User: The target is RNA polymerase subunit sigma-70, possibly just one domain of it: MPVDKEVLIQYCEMKEEIKDIRRRIQKLDRFLEEPHQVSDTVKGTRRDGTIGSIKVTGYPVPEHYRKQRLRERYRLLLERKEAELLELTCQAEEYIQGIPKSEVRTMFRLYYIDGLPWWKVAQAMNRMFPKRRVKFTEDSCRVRNNRFFEEI

The starting design is a 67-residue minibinder: SGEREAFEDRLQRNFERLARIIRAAPPGGQGYIIDFMEAHYNIVKKYDSPERQAIVENMIAAARAAQ

Structure prediction before any mutation:
């Protein structure tokens, strides 16, 4: 099995995973930035000897603590995934630079690195290679990608 | 501490690969490889030592000046 296609796919998947982790942290940040003071009333003896309600504030709700812990878990996961992303980025760039044909390098960059759908890849390829007699199409780009990995 | 050591090893490998890619970037008026590497390095530079940050940023600046 060629190792090379796996790197490009892993790069794309890591980018999406990181976006999701960042969104989850952002939601937690918004929740945790709101003041979530718990006001509770307890019975106590006042200075005049009577029993009455005393308001106590400042205790976070139990959900607040759970979300703080979850955010820390996501921040640690994000740290690891961001470092893994740079590693995959370097590997993907090195892989693409090793491809002999300029058209294949350009197509793979547009699809795997830039994340364009195949129809936009075809449009960009036609702009970058305008002297080509046979124009790129969505299907021809997809077929070229598939055939590249079948040729060992 | 094993997890921290593995993380630091990854940062060192990333640095070595990044340096190789930036040094090999072709001259000629396009900095897309340099821009691509810088954008992704900026994601992780907060995890690097100030010394490595300076080395990478100087390397990027030199590669751009050579473009």
């Amino acid at each position: 099995m060629p190792v090379d296609k796996e790197v490009l796919i892993q790069y794309c998947e890591m980018k999406e995973e990181i976006k999701d982790i960042r969104r989850r942290i952002q939601k937690l940040d918004r929740f945790l930035e709101e003041p979530h003071q718990v006001s509770d009333t307890v019975k106590g003896t006042r200075r005049d000897g009577t029993i009455g309600s005393i308001k106590v504030t400042g205790y976070p709700v139990p959900e607040h603590y759970r979300k703080q812990r979850l955010r820390e878990r996501y921040r640690l996961l994000l740290e690891r995934k961001e470092a893994e992303l740079l590693e995959l980025t370097c590997q993907a760039e090195e892989y693409i630079q090793g491809i002999p044909k300029s058209e294949v390098r350009t197509m793979f960059r547009l699809y795997y690195i830039d994340g364009l759908p195949w129809w936009k890849v075809a449009q960009a390829m036609n702009r970058m290679f305008p002297k080509r007699r046979v124009k790129f199409t969505e299907d021809s780009c997809r077929v070229r990608n598939n055939r590249f990995f079948e040729e060992i | 501490s094993g997890e921290r050591e593995a993380f630091e090893d990854r940062l060192q490998r990333n640095f070595e690969r990044l340096a190789r890619i930036i040094r090999a970037a072709p001259p000629g008026g396009q900095g897309y490889i340099i821009d691509f590497m810088e954008a992704h390095y900026n994601i992780v530079k907060k995890y690097d030592s100030p010394e490595r940050q300076a080395i990478v940023e100087n390397m990027i600046a030199a590669a751009r000046a050579a473009q």

Where does it sit?

Reply: Two binder helices lie along a helical stretch of the target, where acidic Glu79, Glu82, Glu87, Glu93 and Glu94 surround the less polar Ala83, Leu86, Thr89 and Cys90. The binder's second helix also reaches target Tyr11, Arg109 and Ile113. Every structure and effect on binding described here is computed rather than measured.

User: Take the best design so far as the parent each time. Is there any binding benefit from mutating binder isoleucine 21 to lysine?

Reply: None. It's predicted to be a major liability, so isoleucine stays. In the first helix, Ile21 rests against target Cys90, Glu93 and Glu94. The lysine variant cannot be placed reliably, so its contacts are unknown. The position probably needs nonpolar packing more than a charge to complement the glutamates.

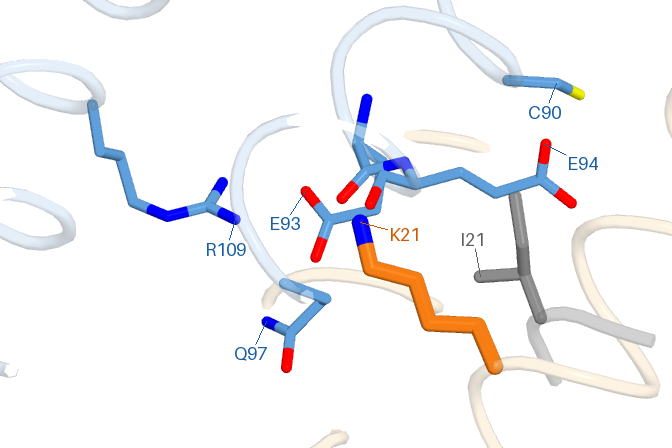
Isoleucine 21 to lysine, laid onto the parent's pose near target Cys90, Glu93 and Glu94, with the old side chain gray, the new one orange and target residues blue. Here and below, any dashes link polar atoms that lie close in one sampled model; a bond that most other predictions lack is treated as absent in the text.

User: Is complex formation favoured or disfavoured by glycine 29 to glutamate?

Reply: Strongly favoured in the prediction, and this variant becomes the parent. Gly29, in the second helix, has no lasting contact, whereas Glu29 forms salt bridges with target Arg105 and Arg109. Pairing with this basic patch is the likely reason. Elsewhere, binder Phe15 picks up target Leu86, while binder Arg10 loses target Ala83 and Glu84.

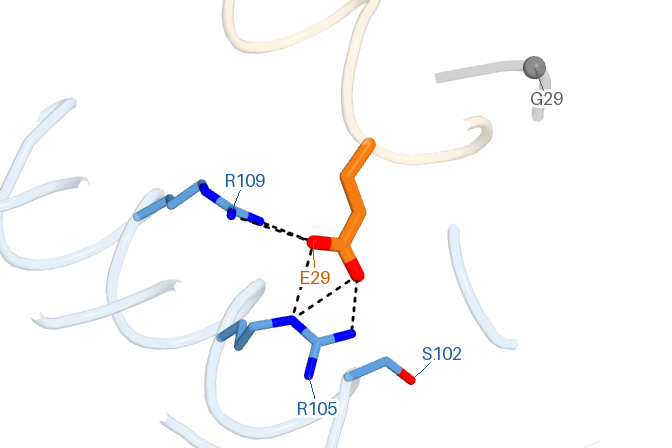
Glycine 29 to glutamate, with the old binder laid onto the new pose beside target Ser102, Arg105 and Arg109.

User: Is leucine 18 to asparagine a gain-of-affinity mutation?

Reply: No, it reduces predicted affinity, and the parent stands. Leu18, in the first helix, lies against target Cys90, which asparagine only grazes. A polar amide is probably a poor cover for that fairly hydrophobic spot.

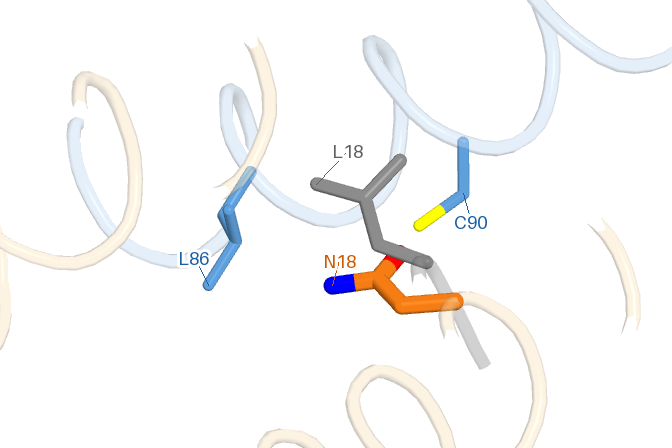
Leucine 18 to asparagine, near target Leu86 and Cys90.

User: Any binding benefit from glutamate 29 to arginine?

Reply: None. The predicted loss is large, so Glu29 is kept. Arginine gives up the bridges to target Arg105 and Arg109 and puts a positive charge beside the latter. It pairs with target Glu93 and Asp114 instead, but the binder shifts, and its Arg4 and Phe7 lose target Glu79. The new bridges apparently cannot compensate.

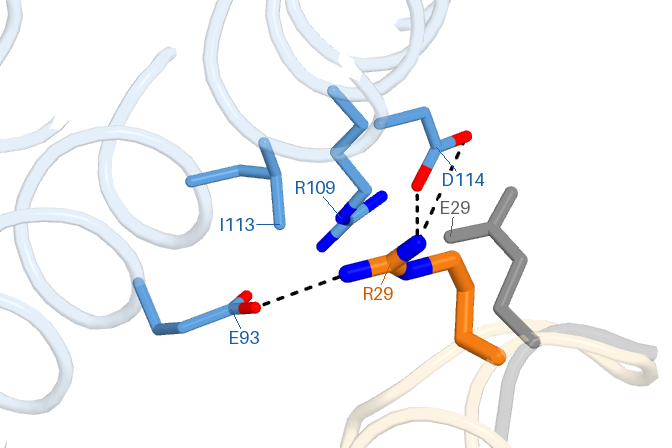
Glutamate 29 to arginine, with the old binder laid onto the new pose near target Glu93, Arg109 and Asp114.

User: Does leucine 18 to arginine favour or disfavour the complex?

Reply: It's disfavoured in the model, so leucine remains. Arg18 trades packing on target Cys90 for a hydrogen bond to target Thr89. As with asparagine, binder Phe15 also loses target Leu86. Both results suggest that position 18 needs hydrophobic packing.

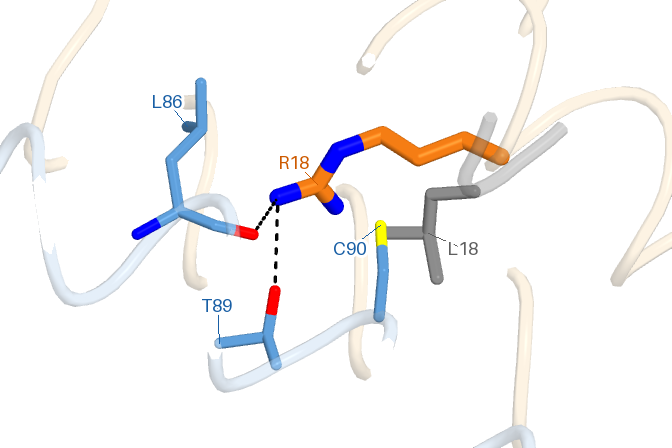
Leucine 18 to arginine, near target Leu86, Thr89 and Cys90.

User: Does isoleucine 21 to leucine raise affinity?

Reply: Yes, predicted affinity improves, and Leu21 joins Glu29 in the parent. It retains the packing on target Cys90, Glu93 and Glu94 and the backbone hydrogen bond to target Gln97, and now packs against that glutamine too. Binder Tyr32 also gains target Leu110. Moving the side chain's branch point outward may give a closer fit at the same size.

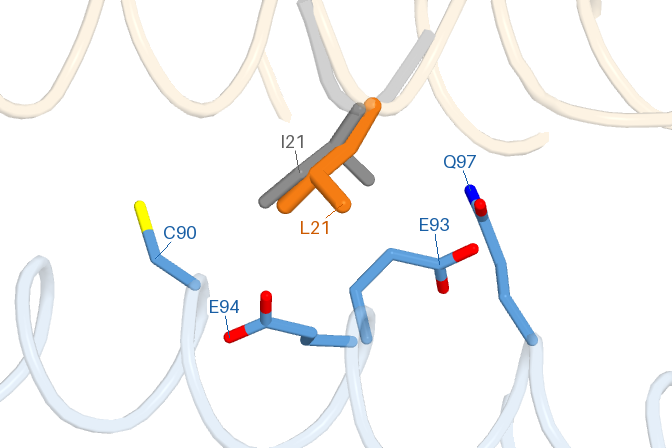
Isoleucine 21 to leucine, among target Cys90, Glu93, Glu94 and Gln97.

User: Does binding benefit from phenylalanine 7 to lysine?

Reply: No predicted benefit, no harm, and the parent is unchanged. Phe7, early in the first helix, lies on target Glu79 and Ala83. Lysine only brushes that glutamate, with no salt bridge. The ring's packing seems to contribute little.

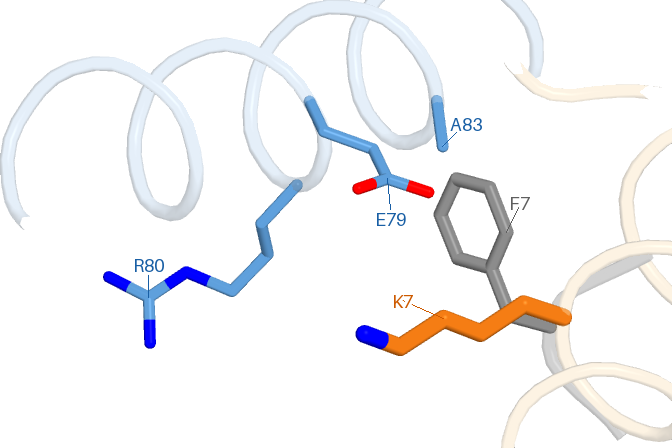
Phenylalanine 7 to lysine, near target Glu79, Arg80 and Ala83.

User: Is complex formation favoured or disfavoured by arginine 17 to lysine?

Reply: Neither; modelled formation is essentially unaffected, so Arg17 stays. From the first helix, either side chain lies against target Cys90 and forms a salt bridge with target Glu94. A long chain with a positive tip appears sufficient.

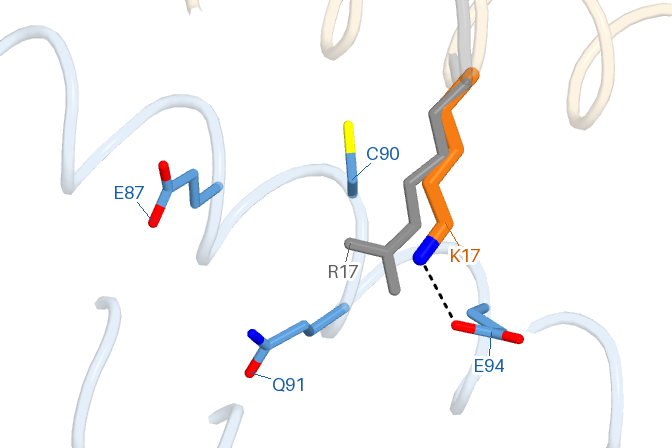
Arginine 17 to lysine, near target Glu87, Cys90, Gln91 and Glu94.

User: Is histidine 40 to serine a gain-of-affinity mutation?

Reply: No, computed affinity falls, and histidine is retained. His40, in the second helix, hydrogen bonds to target Tyr11 and Thr89 and packs against target Leu85 and Thr89. Serine makes only glancing contact with target Leu86 and Thr89, and may be too small for the space.

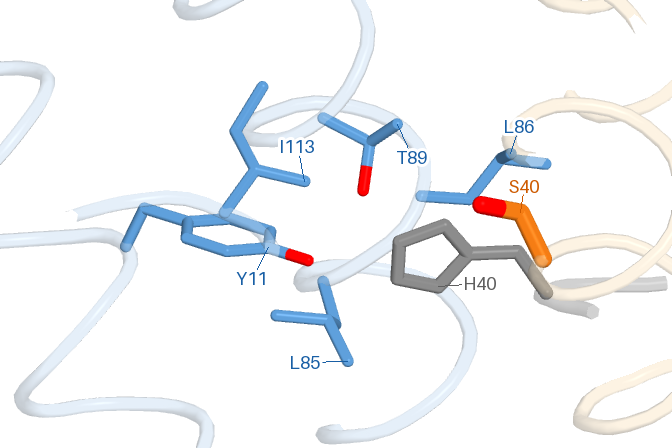
Histidine 40 to serine, near target Tyr11, Leu85, Leu86 and Thr89.

User: Any binding benefit from isoleucine 43 to lysine?

Reply: Neither benefit nor harm is predicted, so Ile43 remains. It sits in the second helix against target Glu82, while lysine merely skims target Arg22 and Glu82. A nearby opposite charge does not guarantee a salt bridge.

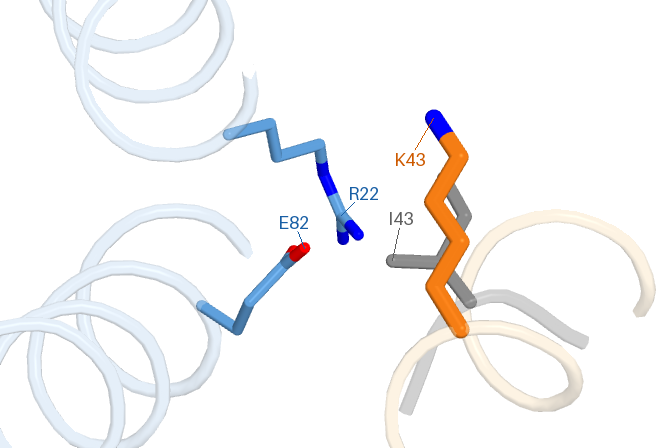
Isoleucine 43 to lysine, near target Arg22 and Glu82.

User: Does histidine 40 to asparagine favour or disfavour the complex?

Reply: Neither; predicted formation is about the same, and the parent keeps His40. Like serine, asparagine loses the hydrogen bonds and has only light contact with target Leu86 and Thr89, so those bonds look dispensable. Its greater size may help, but the contacts don't explain why it fares better than serine.

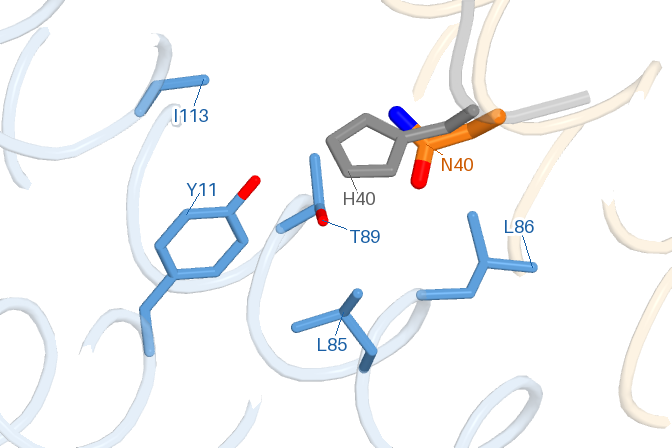
Histidine 40 to asparagine, near target Tyr11, Leu85, Leu86 and Thr89.

User: Does phenylalanine 7 to valine increase affinity?

Reply: No, expected affinity is about unchanged, and Phe7 stays. Valine keeps contact with target Glu79 but not Ala83. Binder Arg10 takes up that alanine and switches its salt bridge from target Glu87 to Glu84. This end of the interface seems adaptable.

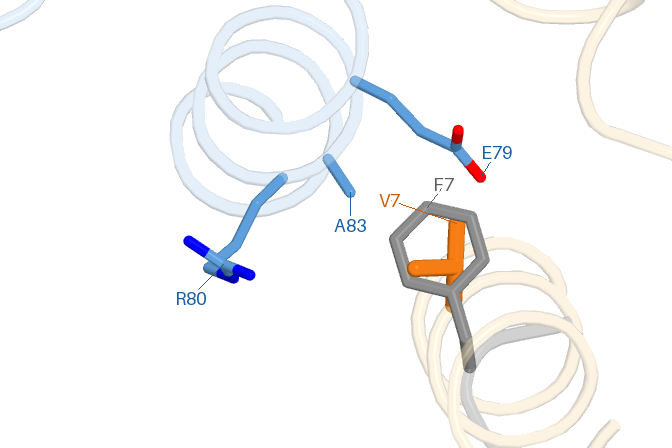
Phenylalanine 7 to valine, near target Glu79, Arg80 and Ala83.

User: Is there a binding benefit from glutamate 29 to tryptophan?

Reply: None. It's a severe predicted liability, so glutamate stays. Tryptophan is bulky and has no charge to pair with target Arg105 and Arg109. The variant has no dependable pose, so blaming the missing salt bridges is an inference.

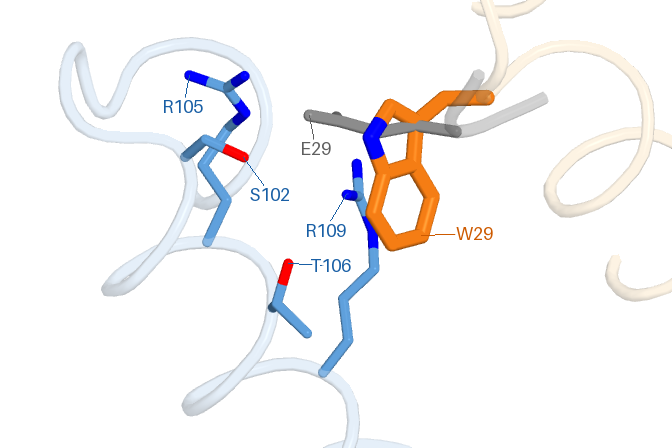
Glutamate 29 to tryptophan, with target Ser102, Arg105, Thr106 and Arg109.

User: Is complex formation favoured or disfavoured by leucine 11 to serine?

Reply: Disfavoured, by prediction, and Leu11 is kept. This first-helix leucine rests on target Ala83, whereas serine hardly reaches target Leu86. Binder Tyr32 also loses target Leu110. A small polar side chain probably leaves the nonpolar surface poorly covered.

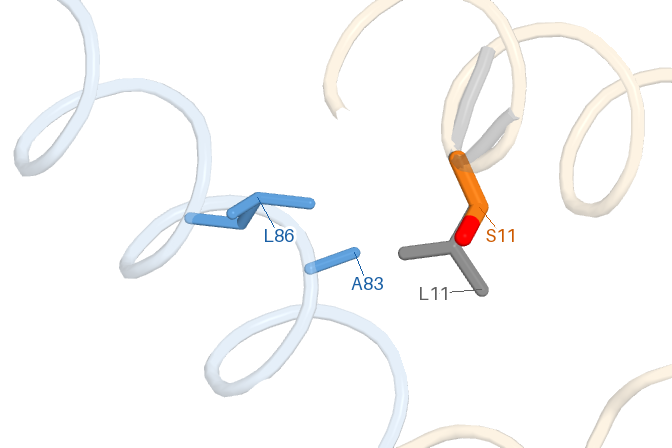
Leucine 11 to serine, near target Ala83 and Leu86.

User: Is isoleucine 22 to tyrosine a gain-of-affinity mutation?

Reply: No, computed affinity hardly moves, so the parent stands. Either residue at this first-helix position only grazes target Gln97, and the added ring seems to have little to engage.

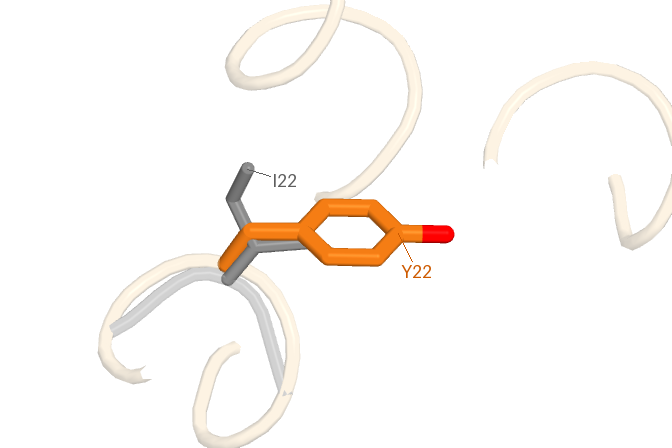
Isoleucine 22 to tyrosine, with no target residue close enough to be drawn.

User: Any binding benefit from phenylalanine 36 to leucine?

Reply: Yes, a predicted benefit, and Leu36 enters the parent. Phe36, in the second helix, contacts target Thr89, Glu93, Arg109 and Ile113; leucine keeps only the threonine and isoleucine. Binder Asn14 gains target Cys90, while binder Tyr32 and Ile33 lose some packing. The smaller side chain may settle more easily, though the contacts alone don't account for the gain.

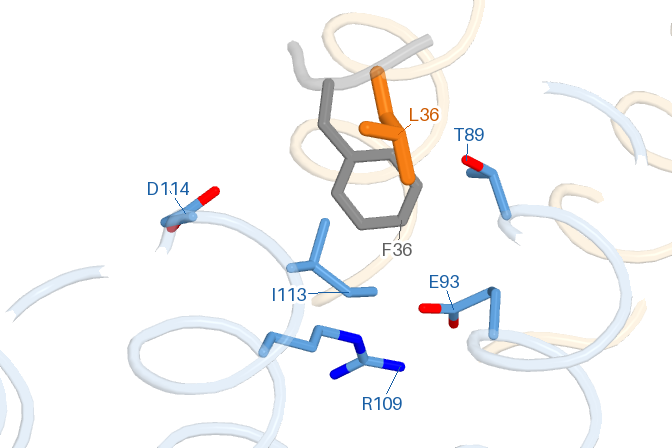
Phenylalanine 36 to leucine, near target Thr89, Glu93, Arg109 and Ile113.

User: With Leu21 and Leu36 in the binder, does glutamate 29 to arginine favour or disfavour the complex?

Reply: It's strongly disfavoured in the model, and Glu29 is retained. The acidic partner for target Arg105 and Arg109 is gone, and this time no trustworthy pose emerges. Lost attraction and added repulsion are plausible causes.

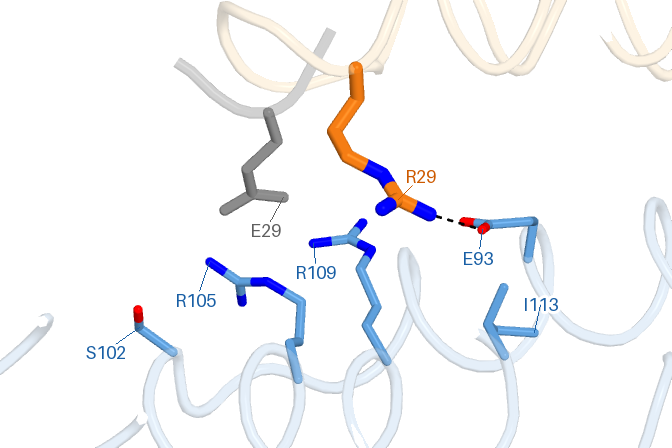
Glutamate 29 to arginine, with target Glu93, Arg105, Arg109 and Ile113.

User: Does tyrosine 32 to tryptophan raise affinity?

Reply: No, predicted affinity is much the same, so tyrosine stays. Both rings, from the second helix, lie against target Arg109 and Asp114 and hydrogen bond to that aspartate. Tryptophan also reaches target Ile113, to no evident advantage.

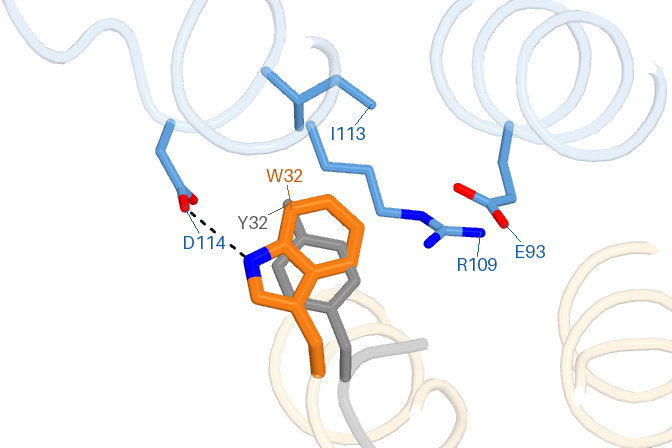
Tyrosine 32 to tryptophan, near target Arg109, Ile113 and Asp114.

User: Which design is best overall?

Reply: The one combining glycine 29 to glutamate, isoleucine 21 to leucine and phenylalanine 36 to leucine. Its predicted binding is far better than the starting design's, and its interface is modelled with confidence.

Its sequence is: SGEREAFEDRLQRNFERLARLIRAAPPGEQGYIIDLMEAHYNIVKKYDSPERQAIVENMIAAARAAQ

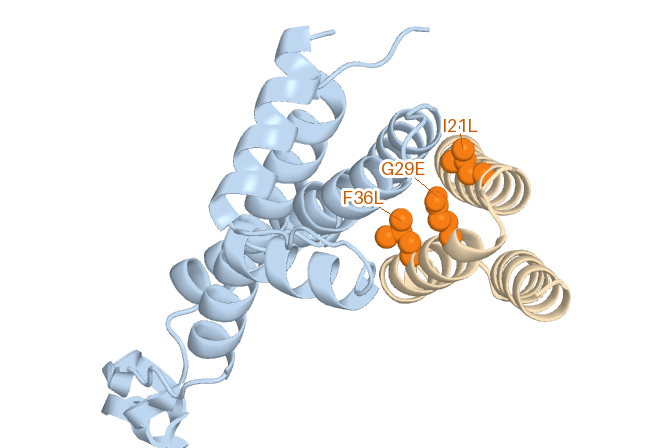
The whole final complex, with the target pale blue, the binder pale orange and the side chains that differ from the start as orange spheres.

User: What does this target want from a binder?

Reply: The predictions most strongly favour glutamate at binder position 29, facing target Arg105 and Arg109, and a nonpolar side chain at 21, preferably leucine, beside target Cys90 and Gln97. They also favour leucines at binder positions 11, 18 and 36, which together cover target Ala83, Cys90, Thr89 and Ile113.

Around that core they allow some choice. Binder position 17 takes arginine or lysine opposite target Glu94, position 32 takes tyrosine or tryptophan by target Asp114, and position 40 takes histidine or asparagine. Positions 7, 22 and 43 tolerate the replacements tried, without gain.

They argue against arginine, tryptophan or glycine at 29, lysine at 21, polar replacements at 11 and 18, and serine at 40. Although the site is rich in glutamates, none of the added positive charges improves predicted binding, so each side chain is best matched to its immediate neighbours on the target.